The target is a bacterial SagB/ThcOx family dehydrogenase.

Target sequence: MNYVPFRWPISEVVALEPGAAPHPVDLADLLSNRRSHRPGRTPSIEALGALLWQVARTLGIAPSPYGFELEQRPVPSAGAIHPIHVLLQEPGHDDWARYDGRSHRLERLVDQSCLSGLSHHAYKAAGTEVGTLLAFVAEPGRTDAKYEDSESLIWRDAGVLQGALCTVAPAMGLQVCLLGPTGEPWVSGLAEQGQLHGVGLARVVTLD

Starting nanobody sequence: EVQLVESGGGLVQAGGSLRLSCVASGIPVSMLIVAWYRQPPGNERDWVATIDDDETYLADSVKGRFTVSRDNAKNTLYLQMNSLEPEDTATYYCWDLRNNIWGQGTLVTVSS

Co-folded model of the target and the binder:
Amino acid sequence: MNYVPFRWPISEVVALEPGAAPHPVDLADLLSNRRSHRPGRTPSIEALGALLWQVARTLGIAPSPYGFELEQRPVPSAGAIHPIHVLLQEPGHDDWARYDGRSHRLERLVDQSCLSGLSHHAYKAAGTEVGTLLAFVAEPGRTDAKYEDSESLIWRDAGVLQGALCTVAPAMGLQVCLLGPTGEPWVSGLAEQGQLHGVGLARVVTLD
Amino acid sequence: EVQLVESGGGLVQAGGSLRLSCVASGIPVSMLIVAWYRQPPGNERDWVATIDDDETYLADSVKGRFTVSRDNAKNTLYLQMNSLEPEDTATYYCWDLRNNIWGQGTLVTVSS
């Protein structure tokens, strides 16, 4: 099935650096010491960029008959489709930007008034306003181009990405804390009828 | 130990044909999303074709001349290249997209 991908309305871009590699760690110790919530400080954009470089960047592409390119990334996705977009707030900014893994940059969004209140909702769920926020946005049409009944695959992909972020972050001096809310109803307001929907929120802190 | 090994390259005159093979080991070829790439001498790798299950997709520059196929019994992918042009001269690679595994490549030289 040929699908026309959602076009993100972008006002400007912010280049990111690959940053420092993760610290060498014993994987068993990393997993045994994982925490869902920790106090910390708001991370730098450099630290956020380094985390996204390790977990979410595009490593390779292959054109496909589905109307978009399939991608190899550090984390897997059903059919190599990667329907989950990462939005984040830059430190010191109230606005949301989308991570572009192909160019390793942030894309500041033009029409995001529908997201007014999302940050407050997320920080309320977190119990703190320290840190910065991620929002995970599904584009189901990408997965629908190859698979019928794609919902379970989309939620699995969201969980894999979020789990990888939580696992890698401590090796980079960060903590990713998953929050209960999905980002609805704000995220659905970014696009027409079911093109996008929220599949998670997270808070990122720099560990002391 | 997943590996891909290309073969079938060689010297051919313009207008000729070659069939490249990509033999997979360590994983059934039916489970792969494979892209064929080529690297002309002194240039970057260019995408040639993708095969995902029974779906195939070809670069405009090779449509009508190249085809891709899979033989599950031999655990092998094929790139059939017909009506070869000097511009097709390159080292050809198969790439397992999901496992990020490249073959070592096979050289195709098309003389005029």

Every structure and outcome described here is a computational prediction, and none has been tested in an experiment.

What does D52M do to the starting nanobody, our first reference? The binder's D52, in the CDR2 loop, makes a hydrogen bond to target Y66 and a salt bridge with target K146.

Prediction: Computed binding goes down sharply, and the variant cannot be placed reliably on the target. Methionine is uncharged and a poor hydrogen bond partner, so the likely cause is the loss of both polar interactions at once. D52 stays.

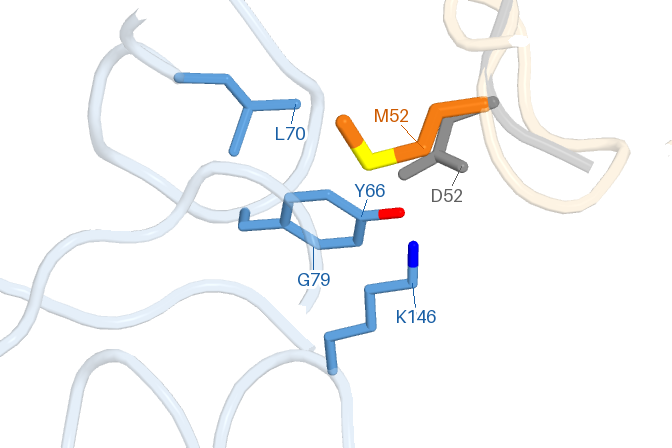
D52M laid onto the reference pose near target Y66, L70, G79 and K146, with the old side chain in gray, the new one in orange and target residues in blue. Here and below, any dashes link polar atoms that lie close in one sampled model; the text follows the consensus of the predictions, so the two can differ.

How do L97I and R98L fare together in CDR3? The binder's L97 rests against target A62, L70, E71 and Q72, while its R98 only grazes target Q72, G79 and A80.

Prediction: The pair is favored by the calculation and becomes the new reference. I97 keeps target L70, E71 and Q72 and trades A62 for A80, while L98 settles against target G79 and A80. A closer nonpolar fit around this small loop may explain the gain, although neither substitution can be credited separately.

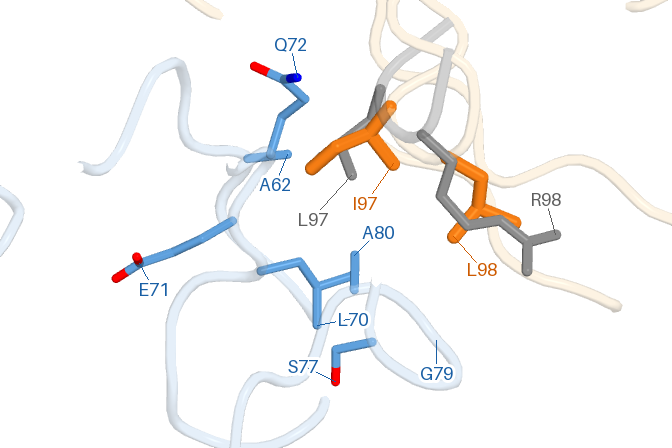
L97I and R98L with target A62, L70, E71, Q72, S77, G79 and A80.

What happens when Y57L is combined with I97T? In the reference, Y57 of CDR2 lies along target P63, S64 and P65, and I97 of CDR3 meets target L70, E71, Q72 and A80.

Prediction: This variant is strongly disfavored, and the reference stands. L57 reaches the same three residues as the tyrosine, but T97 makes only glancing contact with target A62, Q72 and A80. The binder's W95 picks up target A62. The smaller, more polar threonine is the likelier culprit because that is where packing is lost, though the leucine may contribute.

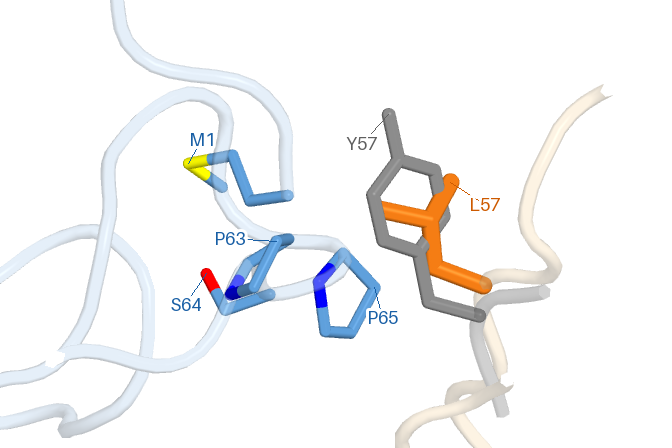
Y57L beside target M1, P63, S64 and P65.

What if the aromatic ring in CDR3 changes places, through W95L and I97Y? The binder's W95 covers target G60, I61 and Q72, and its I97 sits against target L70, E71, Q72 and A80.

Prediction: The exchange is predicted to be highly damaging and is dropped. No dependable binding geometry emerges, so there are no new contacts to read. Leucine may leave part of the tryptophan's footprint bare, tyrosine may crowd a site that fits isoleucine, or both.

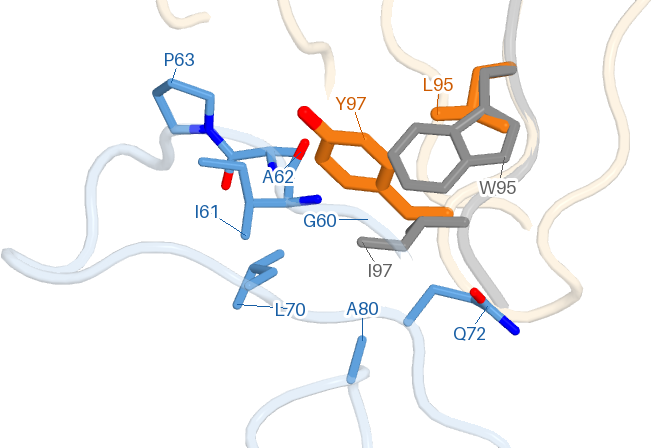
W95L and I97Y laid onto the reference pose, with target G60, I61, A62, P63, L70, Q72 and A80.

What is the effect of Y57V on its own? The binder's tyrosine at this CDR2 position runs alongside target P63, S64 and P65.

Prediction: Computed binding goes up, and V57 joins I97 and L98 in the reference. Valine holds on to target S64 and P65 but gives up P63, so the contacts alone do not explain the gain. One possibility is that a compact, beta-branched side chain suits the local backbone better than tyrosine does.

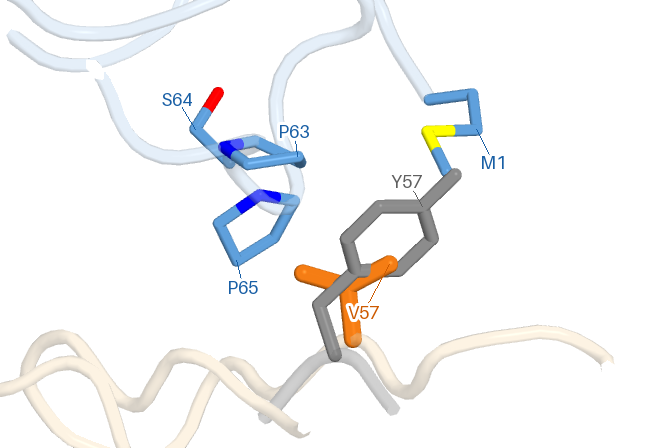
Y57V beside target M1, P63, S64 and P65.

How does the complex respond to V29A? The substitution shortens a side chain in the binder's CDR1 that has no persistent contact with the target.

Prediction: It is predicted to be tolerated, with no clear gain, so the reference keeps V29. Alanine does not engage the target either, which probably explains why so little changes.

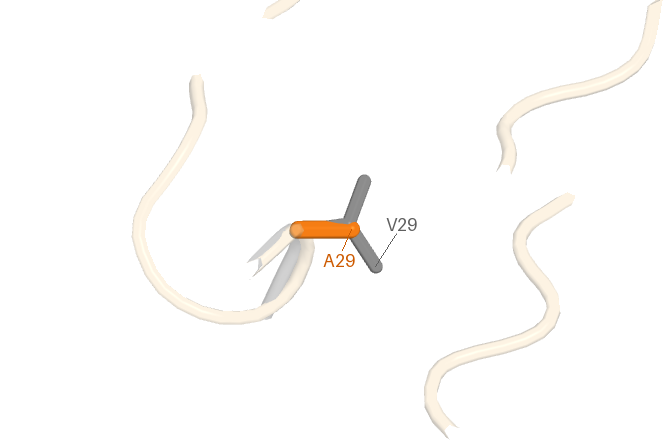
V29A, with no target residue close enough to be drawn.

What comes of pairing M31E in CDR1 with L58Y in CDR2? Neither of the original binder residues touches the target consistently.

Prediction: Computed binding stays about level, and neither substitution is carried forward. E31 and Y58 also form no lasting contacts, suggesting that the added charge and ring lie outside the working interface.

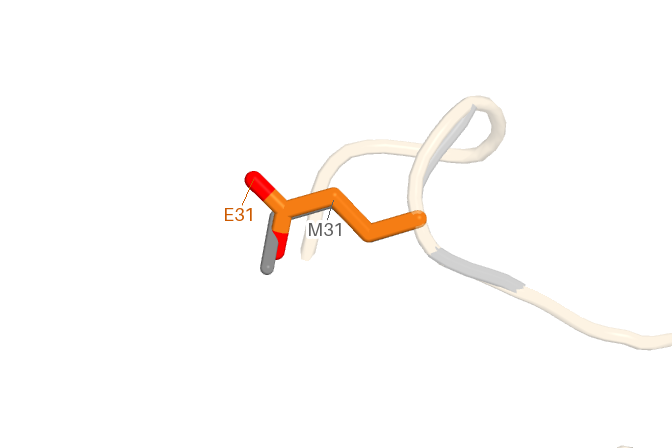
M31E, with no target residue near enough to appear.

What do T56D and L98P do in combination? The binder's T56, in CDR2, just brushes target P65, while its L98, in CDR3, leans on target G79 and A80.

Prediction: The calculation disfavors this variant, so it is set aside. D56 still only brushes target P65, and P98 skims target Q72 and A80. Elsewhere, binder I97 gains target A62 and binder I33 loses target L70. Proline restricts the backbone and may reshape CDR3, which would fit these shifts, but a cost from the new charge at position 56 cannot be excluded.

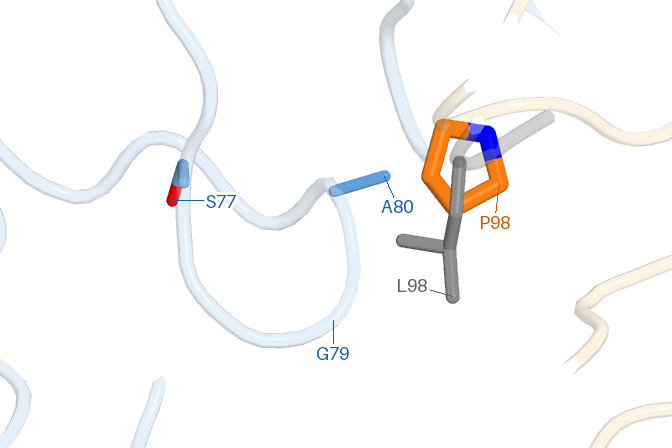
L98P next to target S77, G79 and A80.

Where do T50I and L98W lead? The binder's T50, in CDR2, makes a hydrogen bond to the backbone of target P63, and its L98 lies against target G79 and A80.

Prediction: Computed binding falls steeply, with no trustworthy placement of the nanobody, and both substitutions are discarded. Isoleucine has no hydroxyl with which to keep the hydrogen bond, and tryptophan may be too bulky beside the target loop. Either could be responsible.

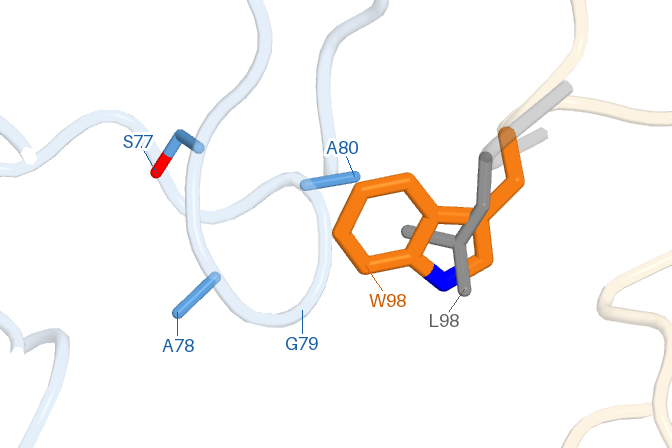
L98W next to target S77, A78, G79 and A80.

What about T50Y alone? This replaces the binder's threonine, which bonds to the backbone of target P63, with another residue that carries a hydroxyl.

Prediction: The substitution is predicted to be severely damaging, and T50 is retained. The arrangement of the complex becomes uncertain. Tyrosine holds its hydroxyl at the far end of a rigid ring, so it probably cannot reproduce a bond that threonine makes at close range.

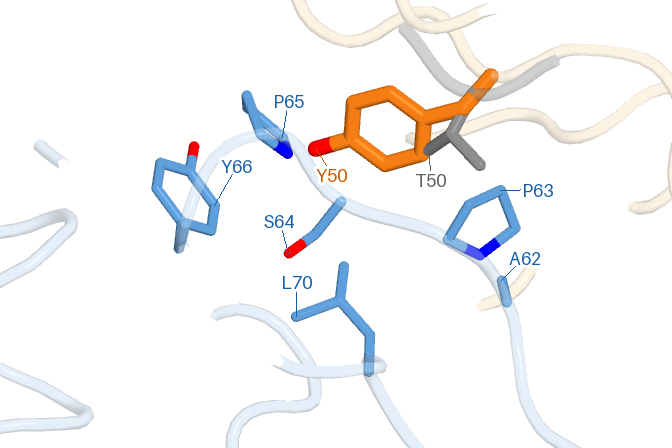
T50Y among target A62, P63, S64, P65, Y66 and L70.

How does M31E behave as a single substitution? The methionine it replaces in the binder's CDR1 has no regular partner on the target.

Prediction: The calculation shows no real preference, and M31 remains in the reference. Glutamate finds no steady partner either. This also suggests that the earlier pairing with L58Y combines two neutral changes, with no gain masking a loss.

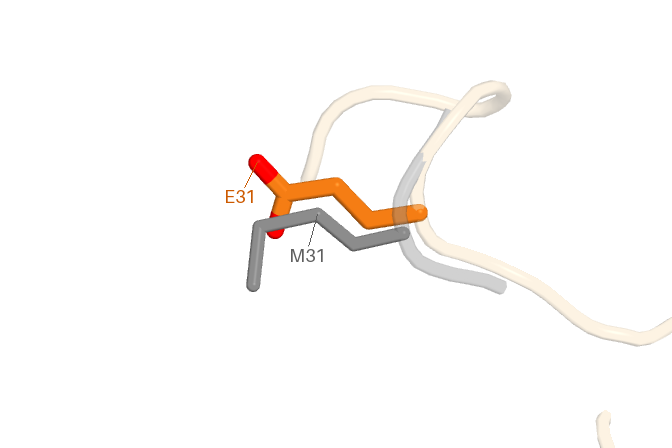
M31E, with no target residue within drawing distance.

What does W95R bring to CDR3? The binder's tryptophan spreads across G60, I61 and Q72, all in strands of the target.

Prediction: Computed binding goes down by a wide margin, so W95 stays. R95 forms a hydrogen bond to target Q72, as does the binder's N100, but the tryptophan's packing is gone. Binder I97 also gains target A62 and loses target L70. The new polar bonds apparently cannot replace a broad ring lying over the strands, a reminder that extra hydrogen bonds need not make a better interface.

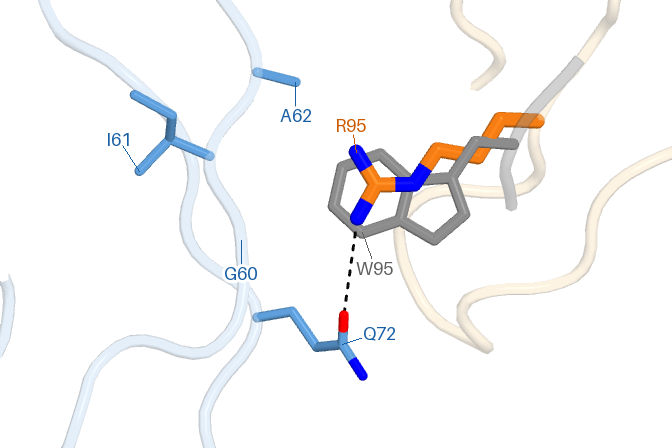
W95R with target G60, I61, A62 and Q72.

What follows from D53G? This aspartate in the binder's CDR2 makes only marginal contact with target K146.

Prediction: Glycine is predicted to be tolerated but brings no advantage, and it is not adopted. G53 has no stable contact with the target. The contrast with D52M suggests that, of the binder's two adjacent aspartates, D52 is the one that matters for engaging the target's lysine.

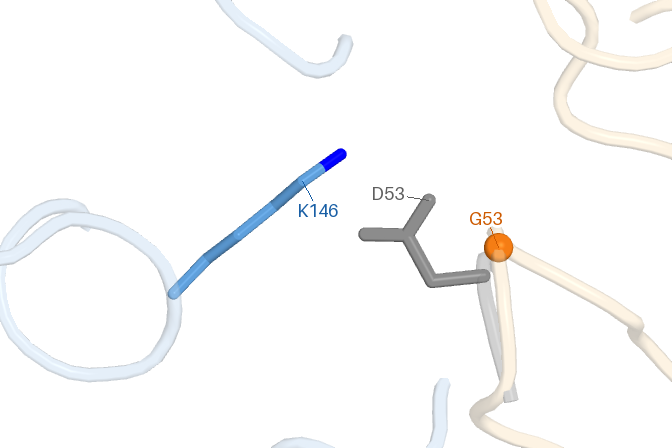
D53G near target K146.

How does E55M play out? The binder's E55, in CDR2, rests on target P65, and methionine offers a similar reach without the charge.

Prediction: Computed binding is essentially unchanged, and the reference keeps E55. M55 rests on the same proline, so this contact probably relies on the carbon stretch of the side chain more than on its acidic tip.

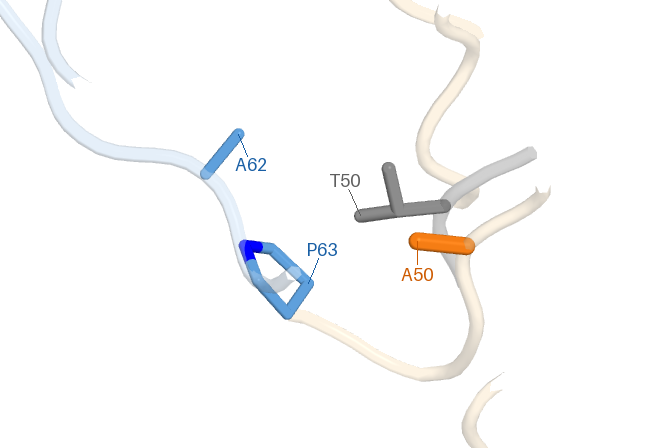
E55M beside target M1, P65 and Y66.

What happens with E55K and L98G together? One reverses the charge of the CDR2 residue lying on target P65, and the other removes the CDR3 side chain that meets target G79 and A80.

Prediction: The pair is neither favored nor disfavored, leaving the reference as it is. K55 still lies on target P65, while G98 has no sustained contact. Unless the lysine compensates for a loss, the packing of L98 seems dispensable. That hints that the earlier setbacks involving proline and tryptophan here come from strain, bulk or the accompanying substitutions, more than from the absence of leucine.

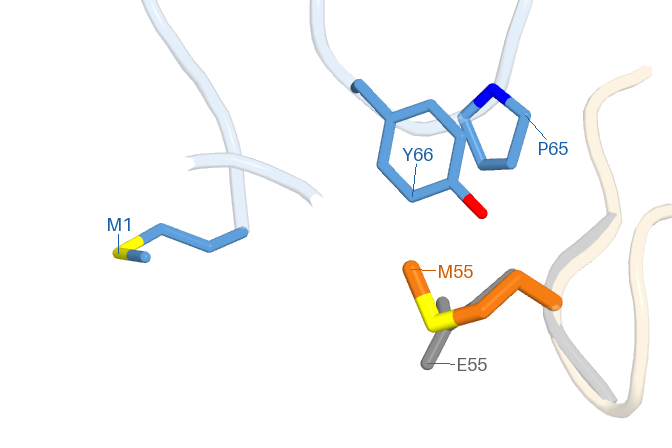

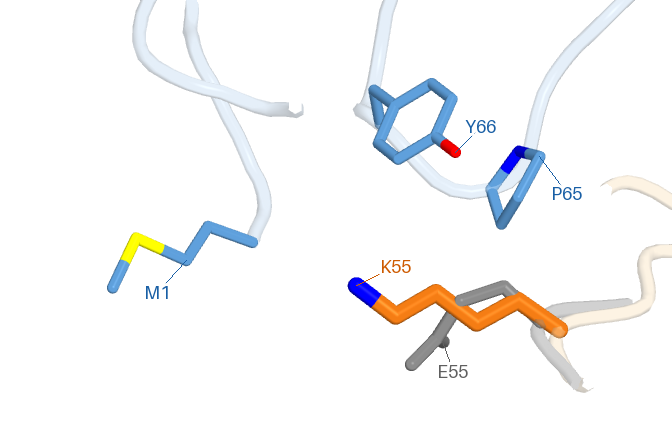

E55K beside target M1, P65 and Y66.

The best design overall carries L97I, R98L and Y57V. Its computed binding is far better than that of the starting nanobody, and its interface is predicted with moderate confidence.

Final sequence: EVQLVESGGGLVQAGGSLRLSCVASGIPVSMLIVAWYRQPPGNERDWVATIDDDETVLADSVKGRFTVSRDNAKNTLYLQMNSLEPEDTATYYCWDILNNIWGQGTLVTVSS

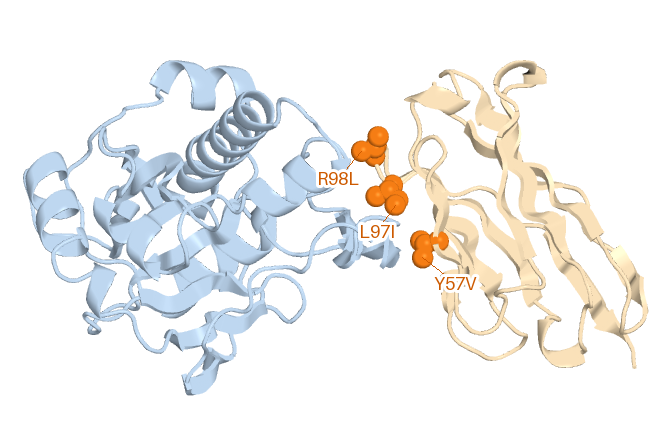
The whole final complex, with the target in pale blue, the binder in pale orange and the side chains that differ from the start as orange spheres.

For this target, the predictions favor a binder that combines closely fitted polar contacts in CDR2 with nonpolar packing in CDR3. In CDR2, that means an aspartate at position 52 for target Y66 and K146, and a threonine at 50 whose hydroxyl reaches the backbone of target P63. A compact valine at 57 is preferred to tyrosine against target S64 and P65.

In CDR3, the calculation favors a broad tryptophan at 95 over target G60, I61 and Q72, and a branched nonpolar residue such as isoleucine at 97 against target L70, E71 and A80. Leucine at 98 fits target G79 and A80 but appears optional. The binder's I33, Y37, W47 and N100 also contribute contacts, including a hydrogen bond from Y37 to the backbone of target I61, though no variant tests them.

Binder positions 29, 31, 53, 55 and 58 accept the substitutions tried without a predicted gain. The changes the predictions most clearly warn against are removing the acid at 52, replacing the threonine at 50 with something larger or nonpolar, and trading the ring at 95 for a charged side chain. Threonine or tyrosine at 97 and proline or tryptophan at 98 also look best avoided, although that evidence comes only from paired substitutions.